The target is the head decoration protein from Treponema.

Target sequence: MILGNLGKVKVSETAVVVGENFFTETMPLKDGMKNLFAGTILKMGAGEKLEHLEGTGSEDPIAVLNENIEGESKDTSAVVIVFGRVKREALTFKDGTAVTNAQVEALRKNGIYATKGEK

Starting nanobody, numbered sequentially like the target and not by an antibody scheme: QVQLVESGGGLVQAGGSLRLSCAASGFTDGIVGYWWYRQAPGKEREWVAAIRTVNGRTWYADSVKGRFTISRDNAKNTVYLQMNSLKPEDTAVYYCNVDVYLGDERFEKYWGQGTQVTVSA

A model of the two together, with the target as the first chain:
Amino acid sequence: MILGNLGKVKVSETAVVVGENFFTETMPLKDGMKNLFAGTILKMGAGEKLEHLEGTGSEDPIAVLNENIEGESKDTSAVVIVFGRVKREALTFKDGTAVTNAQVEALRKNGIYATKGEK
Amino acid sequence: QVQLVESGGGLVQAGGSLRLSCAASGFTDGIVGYWWYRQAPGKEREWVAAIRTVNGRTWYADSVKGRFTISRDNAKNTVYLQMNSLKPEDTAVYYCNVDVYLGDERFEKYWGQGTQVTVSA
């Protein structure tokens, strides 16, 4: 059961969360981004808008997109996971690229925990 | 393994206060967050409040916002639920719940045995 005023997002075929112990927020996205699928990891960018990780060094992902955004982002916000367990296999960064172990570790330091698929 | 012991429940009149405790022991370094749930007779279990170990951020169900406060004492591996302005509809068994990171992308979930809170009119 999803509780209260947090975590009420219905699970869909693109759902990324594991279990009931998770929380989401609605946060603004940087304009001009494509390939924003549920499971996309995002970092805080300029103007307090979320943006893609580029796959370089020590980037700090703080959120995971919990919905698909059609086309290119423009003047929009999205529901993102900010705490909880997520399916490792659902996680991507820019252009749908599978996340690296370093990115999973960085997420964990921010309270987002990739886990093996549910069985 | 993690063990959770809730305490602090009891009988209180409407408008009163109680403080619940959840003491964790065992492999506590892997705890990623603490959740309080409650279950009233004949109802489904519902989430009440949560605190994550990373930066201590908290969340509350709408029904308890402004009345309940979750907090954590890292030195004692204990979380608290301060419940103020209690109402009869807060009557329930309150459960502490944790998710524990075991490494290698594996988790286990643990529940306490619960503590009864009864709020009389």
């Amino acid at each position: 059961m999803i509780l209260g005023n947090l975590g009420k997002v219905k699970v869909s075929e693109t759902a990324v969360v594991v279990g009931e112990n998770f929380f989401t927020e609605t946060m603004p996205l940087k304009d001009g981004m494509k390939n924003l699928f549920a499971g996309t990891i995002l970092k805080m960018g300029a103007g307090e808008k979320l943006e893609h990780l580029e796959g370089t060094g020590s980037e700090d992902p703080i959120a995971v997109l919990n919905e698909n955004i059609e086309g290119e982002s423009k003047d929009t916000s999205a529901v993102v996971i900010v705490f909880g367990r997520v399916k490792r296999e659902a996680l991507t960064f820019k252009d749908g690229t599978a996340v690296t172990n370093a990115q999973v570790e960085a997420l964990r330091k921010n309270g987002i925990y990739a886990t093996k698929g549910e069985k | 393994q993690v063990q959770l012991v809730e305490s602090g429940g009891g009988l209180v009149q409407a408008g009163g206060s109680l403080r619940l405790s959840c003491a964790a022991s065992g492999f506590t370094d892997g705890i990623v967050g603490y959740w309080w749930y409650r279950q009233a007779p004949g109802k489904e279990r519902e989430w009440v409040a949560a605190i994550r170990t990373v930066n201590g951020r908290t969340w509350y169900a709408d029904s308890v916002k402004g009345r309940f406060t979750i907090s954590r004492d890292n030195a004692k591996n204990t979380v608290y639920l301060q419940m103020n302005s209690l109402k009869p509809e807060d009557t329930a068994v309150y459960y502490c719940n944790v998710d524990v990171y075991l490494g290698d992308e594996r988790f286990e979930k643990y529940w306490g045995q619960g503590t009864q809170v009864t709020v009389s009119a």

All structures and binding changes here are computed predictions, not measurements.

Step 1 makes D99->S and R106->G, both in CDR3, and per the model the pair probably impairs recognition of the target severely. The serine keeps the aspartate's hydrogen bond to target N21, and the glycine grazes target R85 and T115, where the arginine had no steady contact. Elsewhere, binder Y101 loses its hydrogen bond to target R108, and binder E105 its salt bridge to target R88. Either edit could be responsible, and the starting nanobody remains the working design.

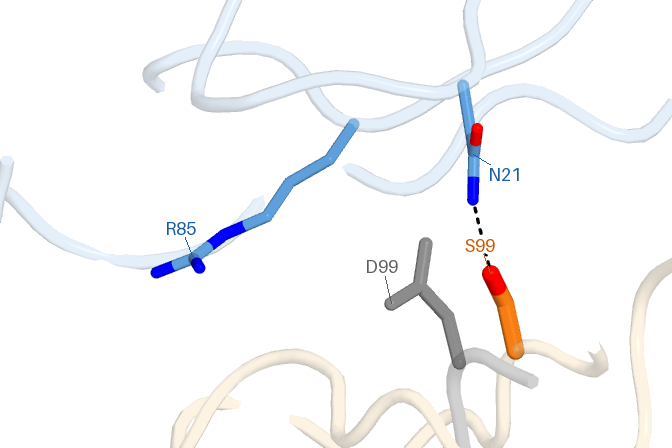
D99->S near target N21 and R85, with the old side chain in gray, the new one in orange and target residues in blue. These views use one predicted model apiece and draw its polar contacts as dashes; the text counts only contacts that most of the models share.

Step 2, D29->E in CDR1, is predicted to be inconsequential for binding. Neither acid makes steady contact with the target, so the extra methylene presumably just reaches into solvent. The edit is not kept.

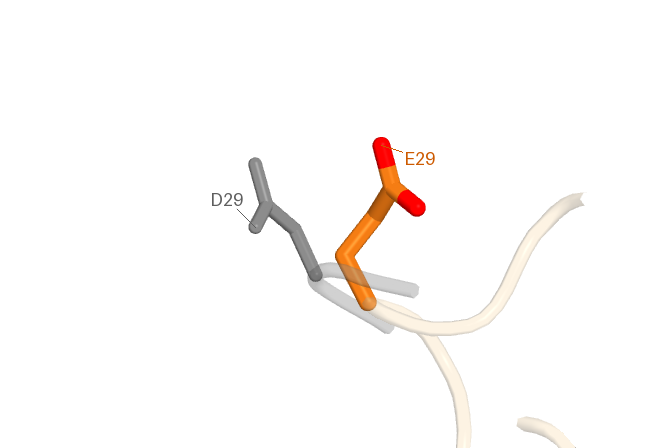
D29->E, with no target residue close enough to draw.

Step 3 combines E105->D and R106->Y in CDR3, and our model suggests that this hinders recognition. The shorter acid keeps the salt bridge to target R88 and the backbone bonds to target T115 and K116. It adds a salt bridge to target R108 but no longer lies against target R88 and A114. The tyrosine settles on target K116, G117 and K119. These contacts do not explain the decline, and both edits are dropped.

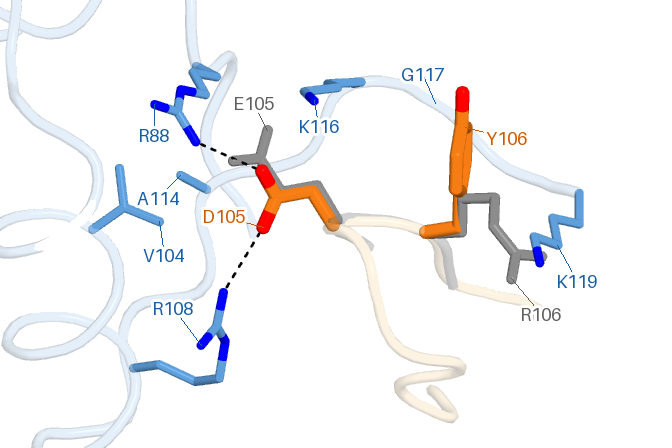
E105->D and R106->Y near target R88, R108, K116 and K119.

Step 4 makes V32->L in CDR1 and R57->V in CDR2, and the variant's predicted affinity falls sharply. Leucine rests on target Y113 as valine did, but position 57 loses its salt bridge to target E25 and all steady contact. Binder R52 also loses its hydrogen bond to the backbone of target V82. A short, nonpolar residue may lack the reach needed at 57, though the bulkier leucine could contribute. Neither edit is kept.

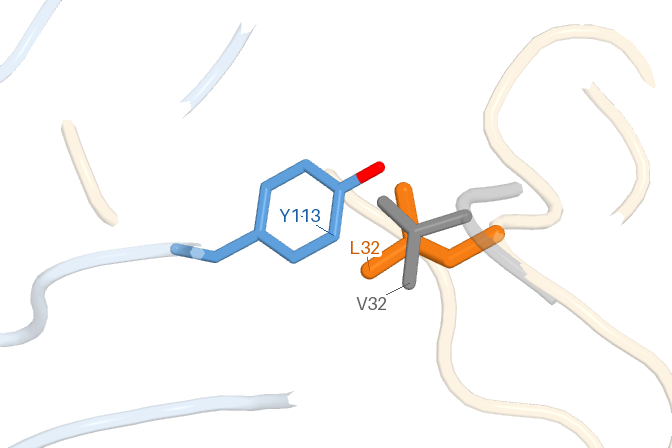
V32->L beside target Y113.

Step 5, W59->Y in CDR2 with E105->L in CDR3, greatly decreases the binder's computed affinity. The tryptophan covered target F23 and F83, whereas the smaller tyrosine reaches only F23. Leucine cannot form the glutamate's salt bridge to target R88, and the backbone bonds to target T115 and K116 vanish too, leaving only contact with T115. The pose shifts, plausibly because separate parts of the interface loosen together. The working design is unchanged.

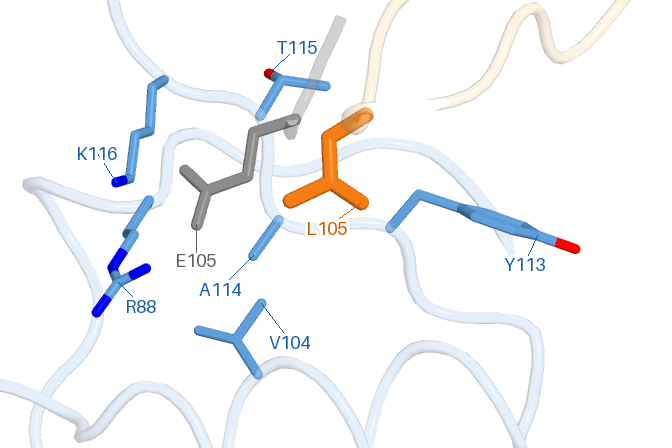
E105->L near target R88, A114, T115 and K116.

Step 6 makes R57->S and D99->W, which renders the binder less sticky toward the target in the model. Serine gives up the salt bridge to target E25. Tryptophan trades the hydrogen bond to target N21 for broad contact with target N21, F83, G84 and R85. The pose moves, and binder Y37 and N97 lose their own hydrogen bonds to N21, suggesting that the large ring disrupts a polar cluster. The pair is discarded.

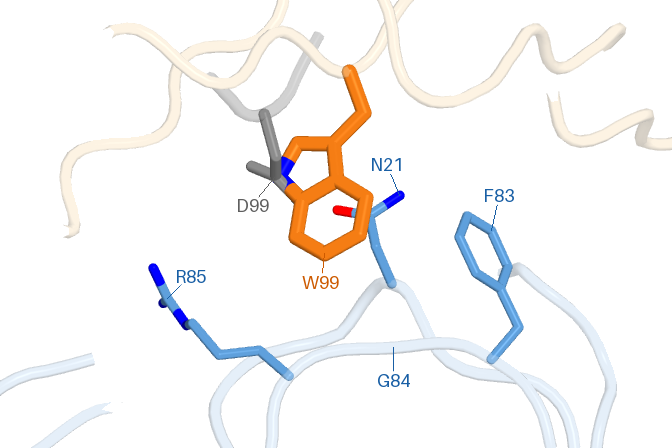
D99->W against target N21, F83, G84 and R85.

Step 7 pairs D99->S with D104->N in CDR3, which per the model probably weakens recognition. The serine again bonds to target N21, while the uncharged asparagine loses the salt bridge to target K116. The pose shifts, and binder Y101 again loses its bond to target R108. Two declines with serine at 99 hint that a hydrogen bond alone does not replace the aspartate, although neither isolates it. Both edits are dropped.

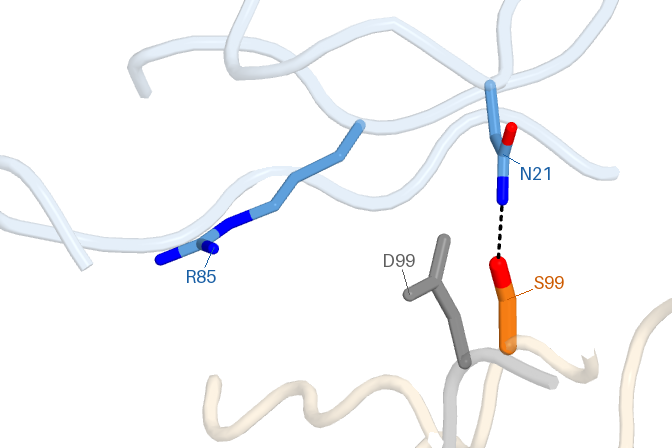
D99->S near target N21 and R85.

Step 8, V32->D with D99->Y, is predicted to be very harmful to binding. The model cannot place this variant with confidence, so its contacts are unknown. In the working design, the valine lies on target Y113 and the aspartate bonds to target N21. A charge against the aromatic ring, or a bulky ring beside N21, could each be costly. Neither is adopted.

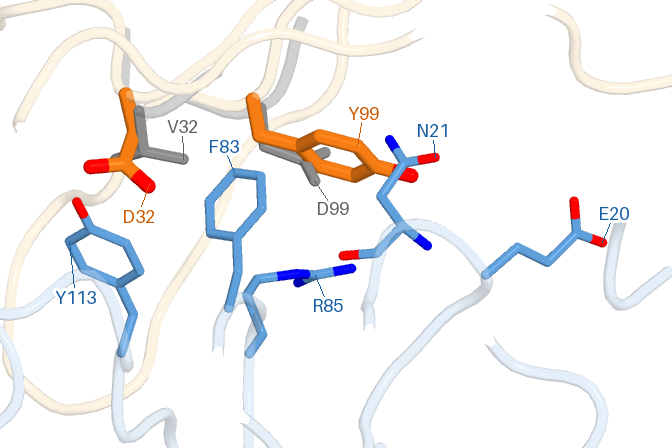
V32->D and D99->Y laid onto the earlier design's pose, near target N21, F83, R85 and Y113.

Step 9 makes R57->Q and D99->G, and our model suggests that they hinder recognition. Glutamine only brushes target E25 and glycine only brushes target N21, so a salt bridge and a hydrogen bond are gone. The binder shifts: its W35 moves from target F23 to F22, and its Y37 bonds to the backbone of target E20 instead of N21. The original side chains may help hold the binder in register, and both stay.

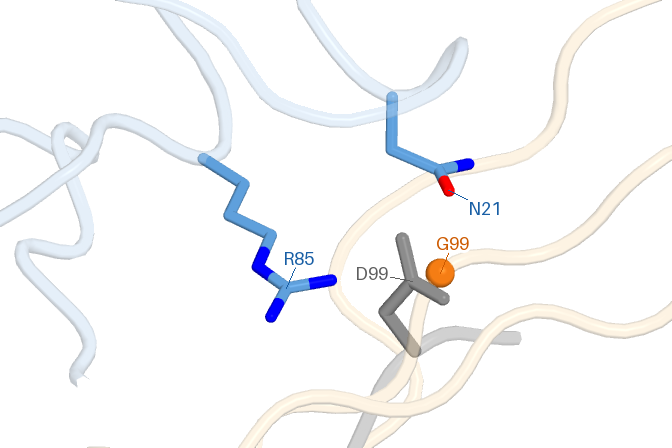
D99->G near target N21 and R85.

Step 10 combines D104->S and R106->G in CDR3, and predicted affinity increases. Position 104 exchanges its salt bridge to target K116 for a backbone-to-backbone hydrogen bond with the same residue, and the glycine skims target T115. Binder V32 gains contact with target F83, and binder V54 with target G111. Smaller residues may let the loop settle against the target's main chain, though the credit cannot be divided.

Binder Y101's bond to target R108 and binder E105's salt bridge to target R88 disappear, as in step 1, so those losses alone are unlikely to explain that decline. Both edits enter the working design.

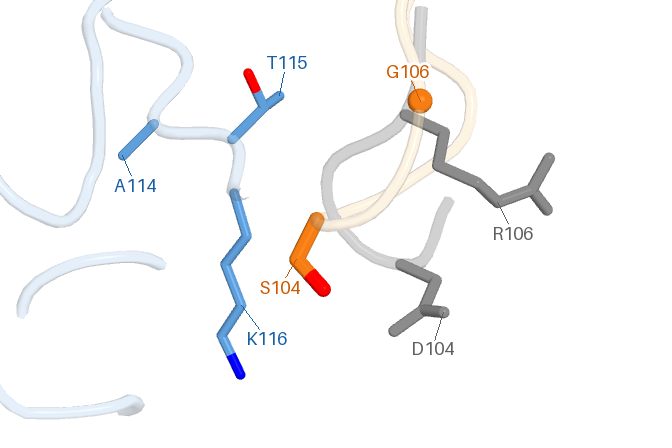
D104->S and R106->G beside target A114, T115 and K116.

Step 11, R52->W in CDR2 with Y101->M in CDR3, sharply decreases modelled affinity. Tryptophan lies against target F83, N110 and G111 but makes neither of the arginine's hydrogen bonds to the backbone of target V82 and N110. Methionine retains the tyrosine's contact with target Y113 and T115 but not R108. Added nonpolar surface apparently fails to offset these losses, and the pair is dropped.

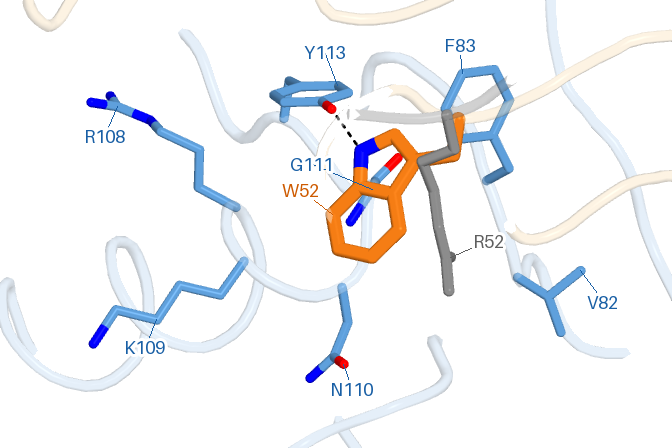
R52->W near target V82, F83, N110 and G111.

Step 12 makes D99->Y and Y101->F, rendering the binder far less sticky in the prediction. The new tyrosine touches target N21 without bonding to it, and binder W35 and Y37 lose their bonds to N21 too. Phenylalanine stays on target R108 and Y113 but leaves T115, and binder S104 loses its backbone bond to target K116. As in step 6, a ring at 99 seems to upset the polar cluster, though the missing hydroxyl at 101 may also matter. Neither edit is kept.

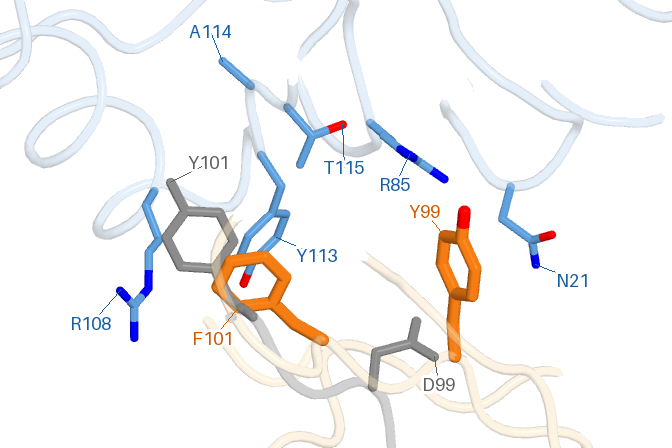
D99->Y and Y101->F near target N21, R108, Y113 and T115.

Step 13 makes V54->A and R57->A in CDR2, which per the model probably impairs recognition badly. The valine rested on target N110 and G111 and the arginine paired with target E25, while neither alanine holds any steady contact. Binder R52 also loses its bond to the backbone of target V82. Shortening both side chains likely leaves CDR2 with too little grip, and the working design stands.

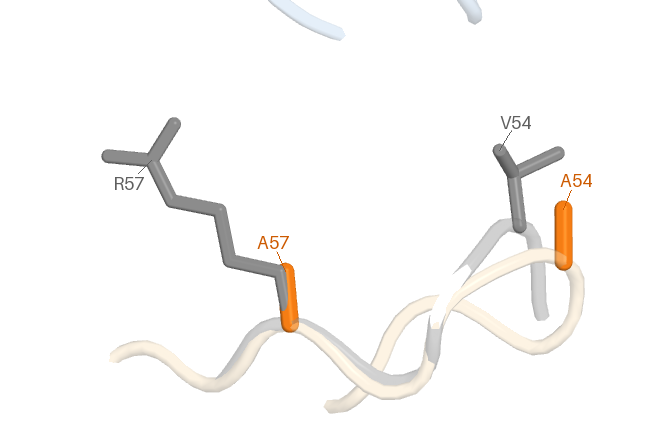
V54->A and R57->A, with the old binder laid onto the new pose and no target residue close enough to draw.

Step 14, D99->N with G103->D in CDR3, is computed to be very harmful to binding. Asparagine touches target N21 but drops the hydrogen bond, and position 103 loses its light contact with target T115. Binder V54 also lifts off target N110 and G111. The loop may need glycine's flexibility, but the two effects cannot be separated. Both edits are discarded.

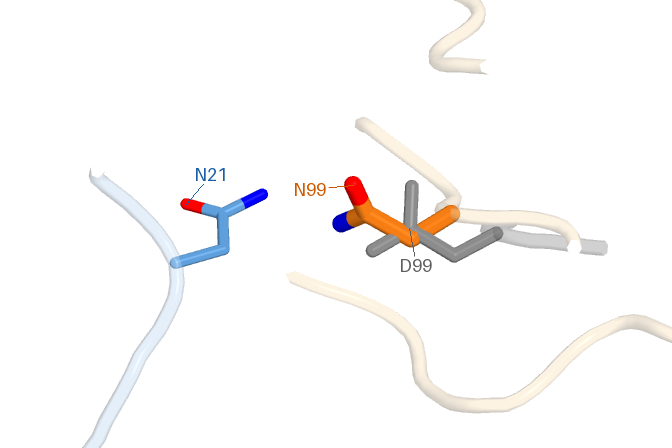
D99->N beside target N21.

Step 15 pairs D99->N with F107->P in CDR3, and our model suggests that recognition suffers greatly. This time the asparagine does bond to target N21. Proline touches target F83 and Y113, whereas the phenylalanine lay against target R85 and Y113. The pose shifts, and binder W59 leaves target F83. Proline removes an aromatic face and constrains the backbone, which may distort the loop. The pair is not kept.

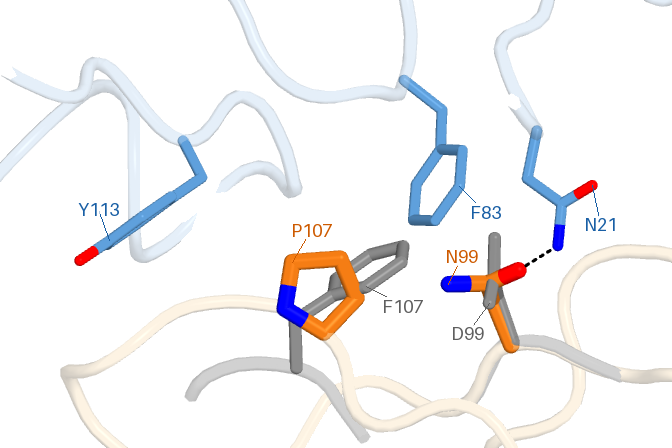
D99->N and F107->P near target N21, F83 and Y113, with the old binder laid onto the new pose.

Step 16 makes W35->F in CDR1, and the variant's predicted affinity increases. Phenylalanine keeps the tryptophan's contacts with target N21, F23 and F83 but cannot hydrogen bond to N21, and binder V32 loses touch with F83. As the only edit, it earns the credit. The contacts show no gain, but the smaller ring may fit more comfortably against the target's phenylalanines. It joins the working design.

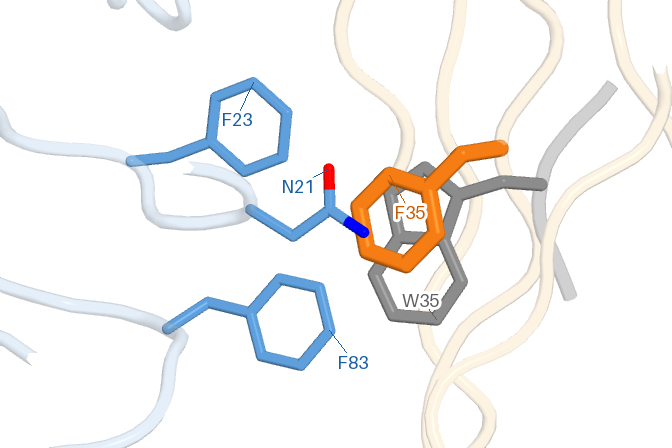
W35->F against target N21, F23 and F83.

Step 17, T28->I in CDR1 with D99->N, decreases the binder's expected affinity. Position 28 has no steady contact before or after, and the asparagine both touches and bonds to target N21, as the aspartate did. Binder V54 leaves target G111, while binder W47 gains target L6. The contacts explain little, but with 28 away from the interface, the lost charge at 99 is the likelier cause. Neither edit is carried forward.

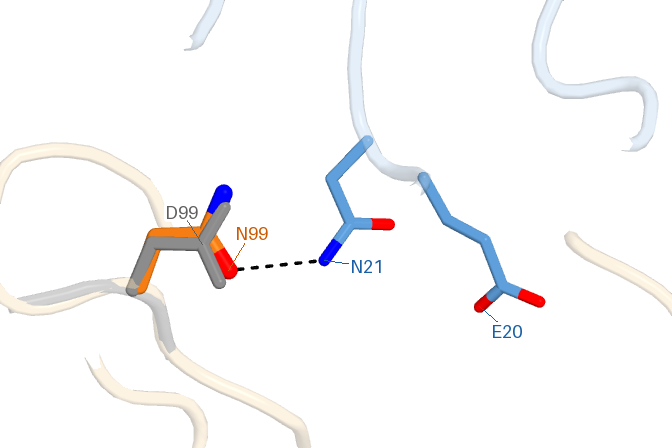
D99->N near target E20 and N21.

Step 18 makes R52->E in CDR2 and K109->S in CDR3, which renders the binder stickier in the model. Glutamate stays against target F83 but gives up the hydrogen bonds to the backbone of target V82 and N110. Binder R57 takes over those bonds, leaving target E25. The serine makes no steady contact where the lysine grazed target N21, and the binder's framework R45 gains a salt bridge to target E20.

The backbone site thus still has an arginine partner, unlike in step 11. Less positive charge may also suit a surface bearing target R85, R108 and K109, though neither edit is tested alone. Both enter the working design.

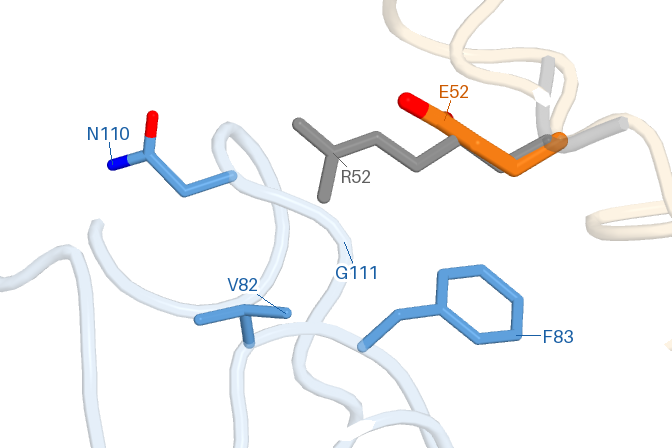
R52->E near target V82, F83, N110 and G111.

Step 19 combines N55->H in CDR2 with S104->Y in CDR3, and per the model this probably leaves recognition intact. Histidine rests on target N110, which the asparagine only brushed. Tyrosine adds contact with target R88, T115 and K116 and keeps the backbone bond to K116. That bond needs no particular side chain, which may explain the tolerance. The edits are not kept.

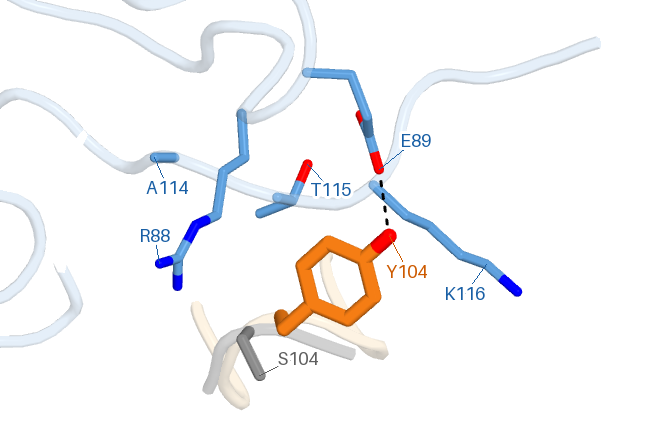
S104->Y near target R88, T115 and K116.

The best design overall comes from step 18 and carries W35->F, R52->E, D104->S, R106->G and K109->S. Its interface is modelled with confidence, and it is predicted to bind far better than the starting nanobody.

Final sequence: QVQLVESGGGLVQAGGSLRLSCAASGFTDGIVGYFWYRQAPGKEREWVAAIETVNGRTWYADSVKGRFTISRDNAKNTVYLQMNSLKPEDTAVYYCNVDVYLGSEGFESYWGQGTQVTVSA

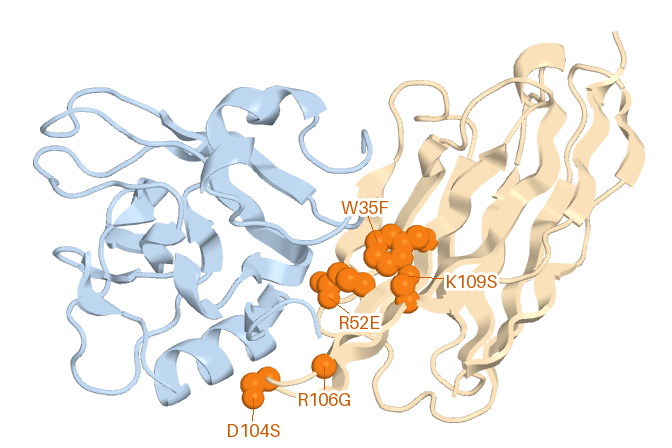
The whole final complex, with the target in pale blue, the binder in pale orange and side chains that differ from the start as orange spheres.

For this target, the predictions favor aromatic cover over target F23 and F83, centered on binder F35 and W59, with binder W47 and A50 helping at F23. At 35, phenylalanine is preferred to tryptophan. Target N21 wants polar partners, supplied by binder Y37, N97 and D99. Every variant that replaces D99 fares worse, although each carries a second edit. Around target Y113, the favored arrangement is a small nonpolar residue at binder 32 and aromatic rings at binder 101 and 107.

The predictions also favor an arginine bonding to the backbone of target V82 and N110, best seen with binder R57 alongside E52 and S109, while binder R45 pairs with target E20. Binder 104 bonds through its backbone to target K116 and accepts serine or tyrosine, with glycine at binder 106. The salt bridges to target E25, R88 and K116 appear dispensable. They argue against bulky rings or loss of the acid at binder 99, shorter uncharged residues at 57, proline at 107, and extra surface contact bought at the cost of hydrogen bonds to target N21.